Q: What is the starting design, and how does it sit on its target?

A: It is a 66-residue minibinder against an AraC family transcriptional regulator. All structures and changes in binding described here are computed, and none has been checked by measurement.

Q: These are the sequences.

Target: MDVLSDAVATMRTGRPHSSRRDKHAPWGMRFEASDGAGFHVVLRGSAWLIPAKGEPVALAPGDVAFLAHGRGHALASGPDVEPDVVRLGPDGRWPEPPSPEGQSAPDTVMLCGAYLLDRSRAHPLLTGLPEVVHLPARVGAHRSLRAAVELLGAELEGSRPGADTVVTSLLDTLLIYILRAWWQDERHGSGHPTGWAAALADPAVAAALRAIHGDPAHLWTVEELGARGGLSRAAFARRFAALVGEPPLAYLTWWRMTTAGRLLRTDDLPLRQVARRTGYTSEFAFAKAFKREYGVAPGQYRRRAS

Starting binder: SDSEEYQETLSELKSKLKTLEDSQGANSPDAKELKRLIKKFEDAAAQGKSTDKAFDDAIDFVADVF

Backbone model:
Amino acid sequence: MDVLSDAVATMRTGRPHSSRRDKHAPWGMRFEASDGAGFHVVLRGSAWLIPAKGEPVALAPGDVAFLAHGRGHALASGPDVEPDVVRLGPDGRWPEPPSPEGQSAPDTVMLCGAYLLDRSRAHPLLTGLPEVVHLPARVGAHRSLRAAVELLGAELEGSRPGADTVVTSLLDTLLIYILRAWWQDERHGSGHPTGWAAALADPAVAAALRAIHGDPAHLWTVEELGARGGLSRAAFARRFAALVGEPPLAYLTWWRMTTAGRLLRTDDLPLRQVARRTGYTSEFAFAKAFKREYGVAPGQYRRRAS
Amino acid sequence: SDSEEYQETLSELKSKLKTLEDSQGANSPDAKELKRLIKKFEDAAAQGKSTDKAFDDAIDFVADVF
Repeated sequence: MDVLSDAVATMRTGRPHSSRRDKHAPWGMRFEASDGAGFHVVLRGSAWLIPAKGEPVALAPGDVAFLAHGRGHALASGPDVEPDVVRLGPDGRWPEPPSPEGQSAPDTVMLCGAYLLDRSRAHPLLTGLPEVVHLPARVGAHRSLRAAVELLGAELEGSRPGADTVVTSLLDTLLIYILRAWWQDERHGSGHPTGWAAALADPAVAAALRAIHGDPAHLWTVEELGARGGLSRAAFARRFAALVGEPPLAYLTWWRMTTAGRLLRTDDLPLRQVARRTGYTSEFAFAKAFKREYGVAPGQYRRRAS
Repeated sequence: SDSEEYQETLSELKSKLKTLEDSQGANSPDAKELKRLIKKFEDAAAQGKSTDKAFDDAIDFVADVF
């Protein structure tokens, strides 16, 4: 697949959850640390996001906030409001009393969502995110993300047949759209992007990542990957390592072993076929590389995951 | 080509066994276990059964020991 699709597919586990929250000021909610990730979207009114580390972030209508690292945070009507501790239920909701007849409309309406993640093989596209991914609402920006938020909001207002499936599909789509929007903004946000934003913006490195993720089983050489971007072996190796943080073949090996782990968890393939699908012509070389990477032999890994 | 892959696999397993026998002795626990796994692989082939399980077990053992 492409690198963003692959990064998400590696980490996403279980079933995501979402809820709609209607709040009357003053209000505050504290979300404890978890292994997962979460998002908040302000549909009406405003909110303050108070991260575990860093400055509070003001959220305006249409703003999306994503917390990739599970370090805990709070939402509140003001930056100084003391939040109550709450936990999301298994369905991504918690009790809120219905508005009494004659009560004013809520001051804040927001969508909150939670994802379960396996961080054991986290891709740098997720580990490299800031504590708070803040996507401010801008006219004409991230239209697909905004459309998905509208659809999610509509599904959460009712209990129509098929809503559980639609909500789950929209949450999976939103995860991709949030990440796409962030890295796209980082690629184009300054004249000099850094880190993985620079890697995704660099034509030669992007071509190599596309090649690796498109066909990890191909017997790639540094020369061949470099040629796809019009670079010599040495120039490509330096640029890839500078932007990606690893040499090209080290990144390829890491991705091959990550793919192998997925195949062992999801398929009954013989180890010979797992090796071939991950670019190893020797099953012994595959098993050695896998044990080096995972600490256990591949057959043992499969048994533990079953 | 399945016959070629079988013979190459068997040859490599027997080469690993020789390495263990030379370094640890023919009666060492590791040498005895690899010999058992090679026989399991040969027996599956002789019976016309899939060798995949026996091969996977041998590969795991080799990765654990070497």

Which parts meet?

A: The binder uses helices 1 and 3. Its E12, L13, I59 and V62 gather around the target's F284, and I59 also reaches L271 and E283. Binder F55 lies against target E283, A63 against A287, and D52 against P270. Acidic binder residues supply the polar links: E5 pairs with R272 and R276, D60 with R303, and D64 with K291, while D56 and D60 hydrogen-bond to the target's backbone.

Q: What comes of F to Y at position 55 together with A to L at position 63?

A: The variant comes out far behind the start in the prediction. It cannot be placed reliably on the target, so its contacts are unknown. Both substitutions add bulk to helix 3, beside the target's E283 and A287 respectively. Crowding is plausible, but the pair does not show which is responsible.

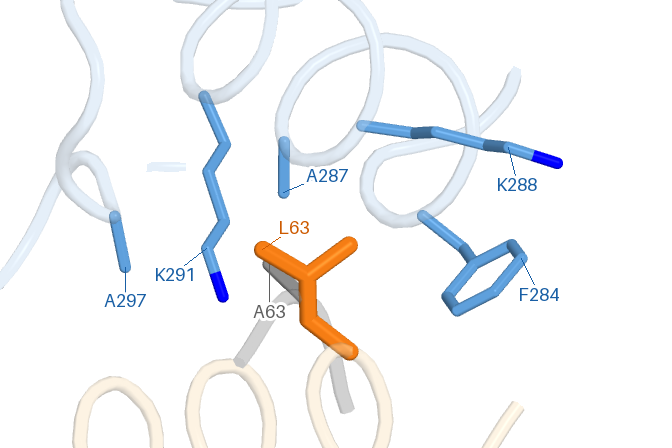
A to L at binder position 63 near target F284, A287 and K291, with the old side chain gray, the new one orange and target residues blue. Here and below, any dashes link polar atoms that lie close in one sampled model; the text follows the consensus of the predictions, so the two can differ.

Q: How about T to Q at position 9?

A: This is a predicted gain, and it becomes the running best. T9, on helix 1, has no consistent contact, whereas the longer glutamine just grazes the target's R272 and E283. Binder D56 also picks up a contact with P270. A neutral polar side chain may suit a spot between opposite charges, though such light contacts explain little.

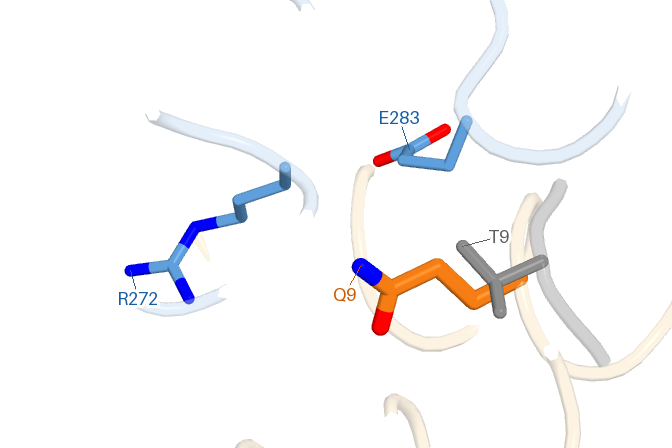
T to Q at binder position 9, with target R272 and E283.

Q: And I to M at position 59 with D to M at position 64?

A: The pair is expected to reduce affinity sharply, and no dependable binding arrangement emerges. In the running best, I59 nestles among the target's L271, E283 and F284, and D64 forms a salt bridge and a backbone hydrogen bond with K291. Methionine changes the shape of the first and removes the charge of the second, and either could matter.

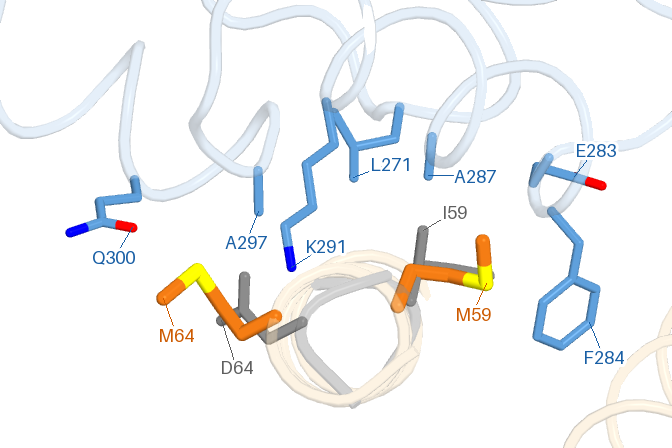
Methionine substitutions at binder positions 59 and 64, with target L271, E283, F284 and K291.

Q: What happens with E to D at position 5 and L to W at position 13?

A: This variant is far inferior by the score, and its placement is uncertain. Aspartate keeps the charge that E5 offers the target's R272 and R276, but has less reach. Tryptophan puts a large double ring where L13 meets F284. The two effects cannot be separated here.

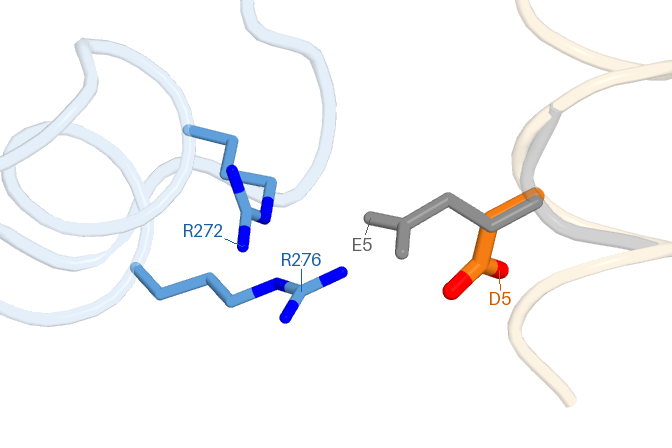
E to D at binder position 5, with target R272 and R276, the variant laid onto the earlier design's pose.

Q: What does D to W at position 60 do?

A: It brings a large predicted loss, with no trustworthy model of the complex. Binder D60 lies against the target's A297 and G299, hydrogen-bonds to the backbone of G299 and Q300, and pairs with R303. Exposed backbone NH groups at the start of a helix are natural partners for a carboxylate, and tryptophan probably cannot take over that role.

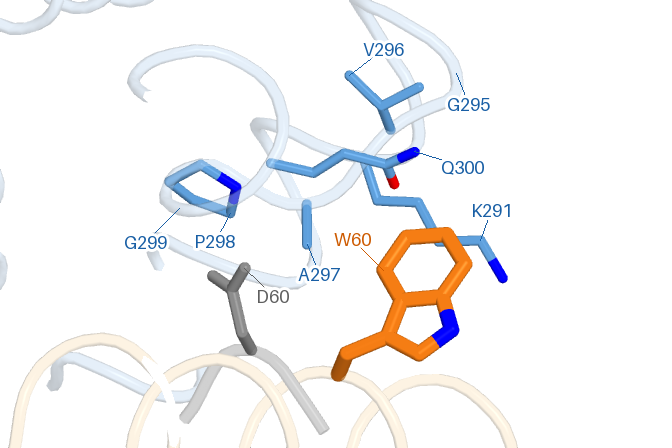
D to W at binder position 60, with target A297, G299 and Q300.

Q: How does E to Y at position 12 fare?

A: It is a much poorer predicted binder. E12 rests against the target's F284, close to the similarly charged E283. Tyrosine removes that negative charge, yet the variant finds no convincing fit. Perhaps this spot suits a flexible chain better than a rigid ring.

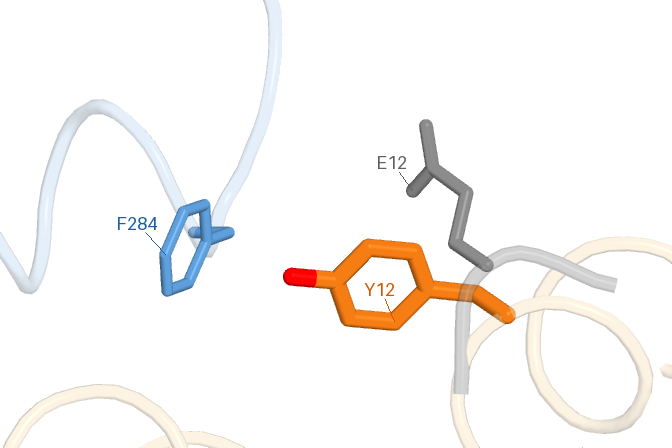
E to Y at binder position 12, with target F284.

Q: What about A to V at position 63?

A: The prediction is essentially level, so alanine stays. Valine keeps the contact with the target's A287 and the backbone hydrogen bond to K291, and its side chain now touches K291 too. Elsewhere, binder Q9 gains a hydrogen bond to E283, while D64 loses its backbone bond to K291. There seems to be room for slightly more bulk, with no net reward.

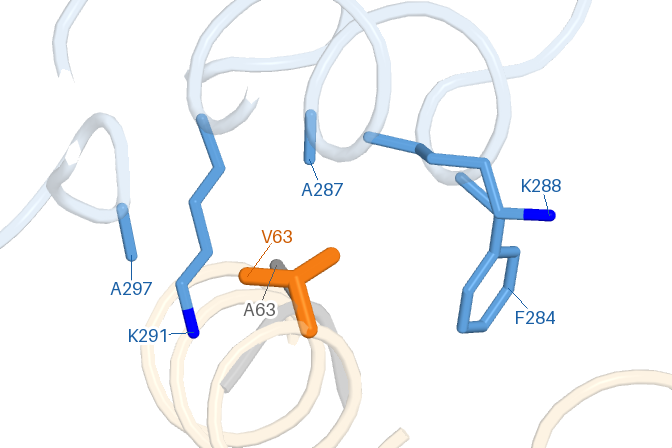
A to V at binder position 63, with target A287 and K291.

Q: And I to M at position 59 by itself?

A: It falls far behind in the prediction, again without a reliable placement. This substitution is therefore enough for a large loss even with D64 intact. Methionine is hydrophobic too, which suggests that the space among the target's L271, E283 and F284 favors isoleucine's compact, branched shape.

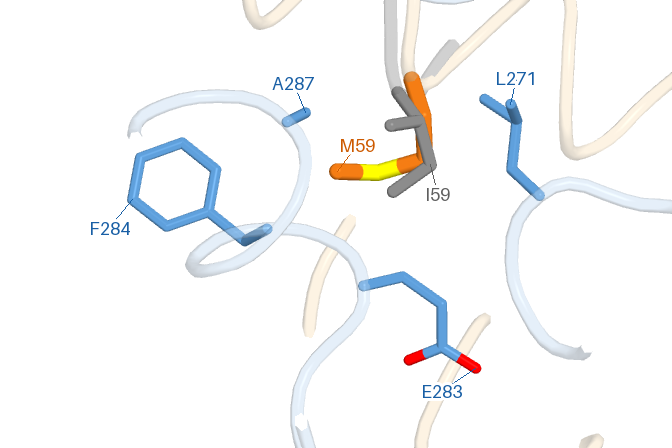
I to M at binder position 59, with target L271, E283 and F284.

Q: What follows from A to G at position 63?

A: Glycine is expected to reduce affinity. It only brushes the target's A287 and K288, and the position's backbone bond to K291 disappears. Binder D64 now leans on K291, while K53 comes near the similarly charged R303. Alanine's methyl group probably fills a small gap, and glycine also tends to loosen a helix.

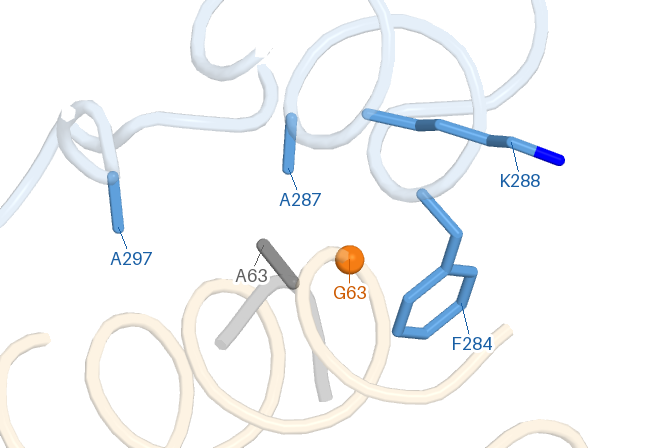
A to G at binder position 63, with target A287 and K288.

Q: How does D to H at position 60 compare?

A: It is far inferior to the running best by the score, and its position on the target is unresolved. Histidine is smaller than tryptophan and polar, but it too lacks a negative charge. Both results suggest that the target's G299, Q300 and R303 call for the carboxylate, although ring bulk could also contribute.

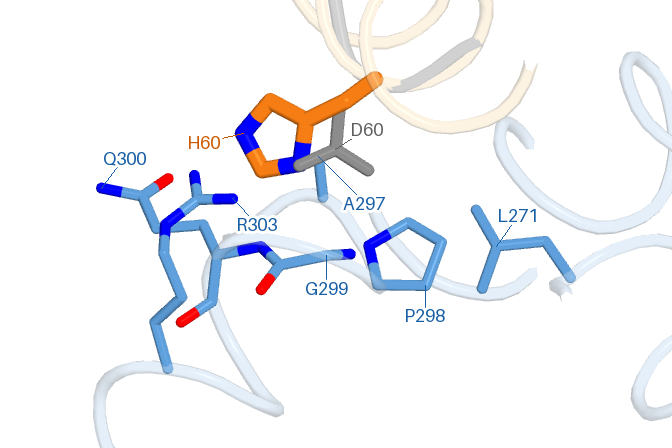
D to H at binder position 60, with target G299, Q300 and R303, the variant laid onto the earlier design's pose.

Q: What about F to L at position 66?

A: Leucine comes out ahead in the prediction and joins Q9 in the running best. This is the binder's last residue, in a loop, and neither side chain holds a lasting contact with the target. The contacts do not explain the gain.

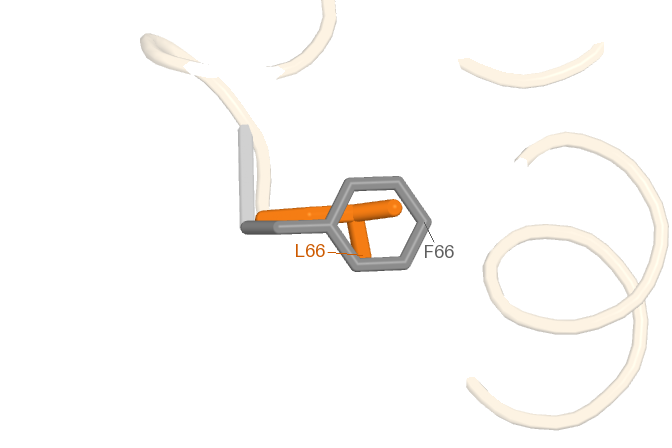
F to L at binder position 66, with no target residue close enough to be drawn.

Q: And Q to Y at position 9?

A: The result is a large predicted loss. Where glutamine only skims the target's R272 and E283, tyrosine presses against both and hydrogen-bonds to E283. Those contacts look favorable and do not account for the outcome, so a fuller set of contacts need not mean a better design.

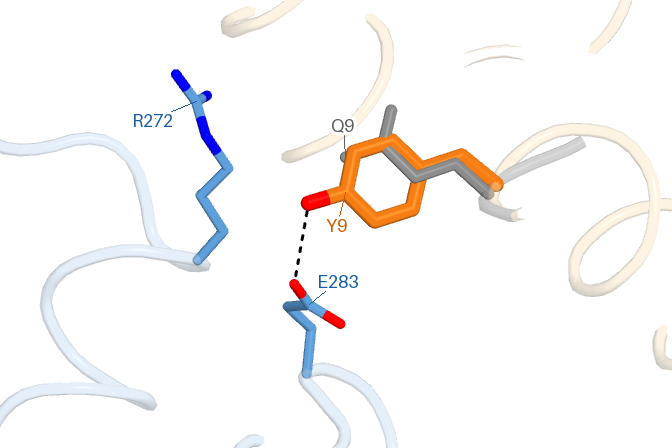
Q to Y at binder position 9, with target R272 and E283.

Q: What comes of E to K at position 12 with F to Y at position 55?

A: The pair is expected to enhance affinity, and both substitutions enter the running best. K12 still lies against the target's F284 and now forms a salt bridge with E283. Y55 keeps the ring's contacts with E283 and F284 and adds a hydrogen bond to E283. Binder E5 loses its bridge to R276, and D64 its backbone bond to K291.

Giving E283 complementary partners plausibly outweighs those losses, though neither substitution can be credited alone. Since Y55 is tolerated here, leucine at 63 becomes the likelier problem in the first variant, but the backgrounds differ.

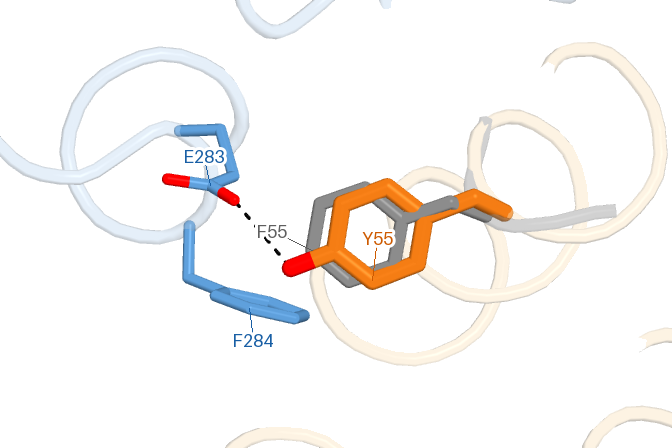
F to Y at binder position 55, with target E283 and F284.

Q: How about E to R at position 5 with I to T at position 59?

A: This is a poorer predicted binder than the running best. R5 lies against the target's R272, replacing a salt bridge with neighboring positive charges. T59 still meets L271, E283 and F284, but is smaller and more polar than isoleucine. Either change could carry the cost.

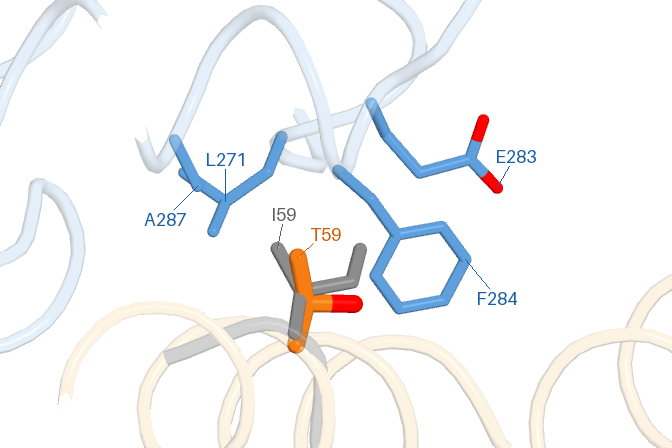
I to T at binder position 59, with target L271, E283 and F284.

Q: What does D to V at position 56 do?

A: It comes out behind in the prediction. Valine still touches the target's L271, but loses aspartate's hydrogen bond to that residue's backbone and its contact with P270. Binder D52 also lets go of P270 and R272. The arginine trades E5 for E8 as a partner and now has K12's positive charge nearby, while D64 settles against K291. The aspartate's hydrogen bond seems to steady this edge of the interface.

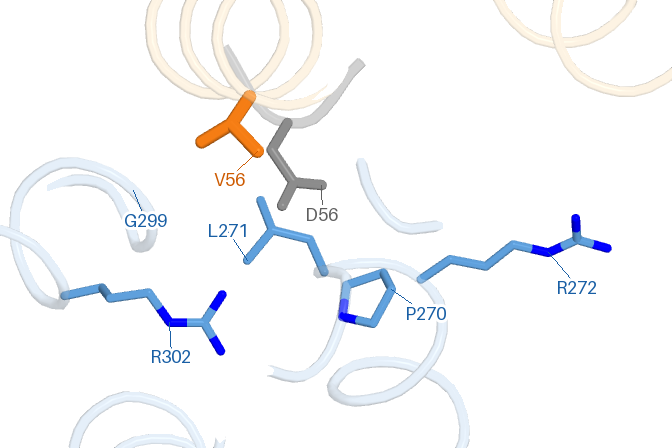
D to V at binder position 56, with target P270, L271 and R272.

Q: And I to Y at position 59?

A: Tyrosine is expected to reduce affinity greatly, and no credible bound arrangement is found. Its ring is probably too large for the space isoleucine fills among the target's L271, E283 and F284. As with methionine, a change of shape here appears costly.

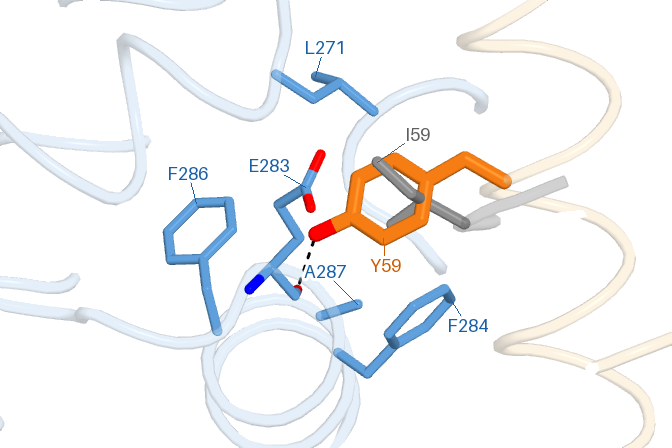
I to Y at binder position 59, with target L271, E283 and F284.

Q: What about E to K at position 5?

A: Predicted binding is about unchanged, and glutamate is kept. Lysine gives up the salt bridge and puts a positive charge near the target's R272, so that bridge appears dispensable. This points toward T59 as the cost in the earlier pair with R5, though arginine and lysine need not behave alike.

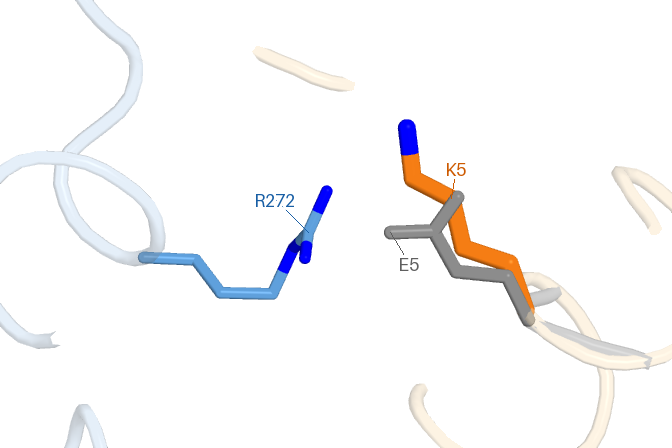
E to K at binder position 5, with target R272.

Q: Which design is best overall?

A: It carries T to Q at position 9, E to K at 12, F to Y at 55 and F to L at 66. It is a far better predicted binder than the start, with a confidently modelled interface.

Final binder: SDSEEYQEQLSKLKSKLKTLEDSQGANSPDAKELKRLIKKFEDAAAQGKSTDKAYDDAIDFVADVL

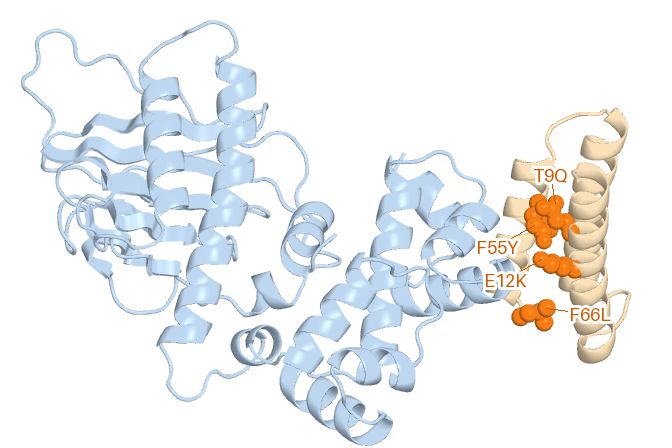
The whole final complex, with the target pale blue, the binder pale orange and side chains that differ from the start as orange spheres.

Q: What does this target want from a binder?

A: The predictions favor close, nonpolar contact around the target's F284, supplied by binder L13, Y55, I59, V62 and the stems of K12 and K16, with isoleucine the preferred shape at 59. They favor aspartates at 56 and 60, bonding to the target's backbone at L271 and at G299 and Q300, with D60 also pairing with R303. Target E283 is well served by K12 and Y55 together. Position 63 suits alanine or valine, position 9 glutamine, and position 66 leucine, for unclear reasons. D52 and D64 pair with R272 and K291 but are not tested alone, while the charge at 5 seems to matter little.

The predictions argue against tyrosine at 9, 12 or 59, methionine at 59, glycine at 63, and trading the aspartate at 56 or 60 for a hydrophobic or ring-shaped side chain.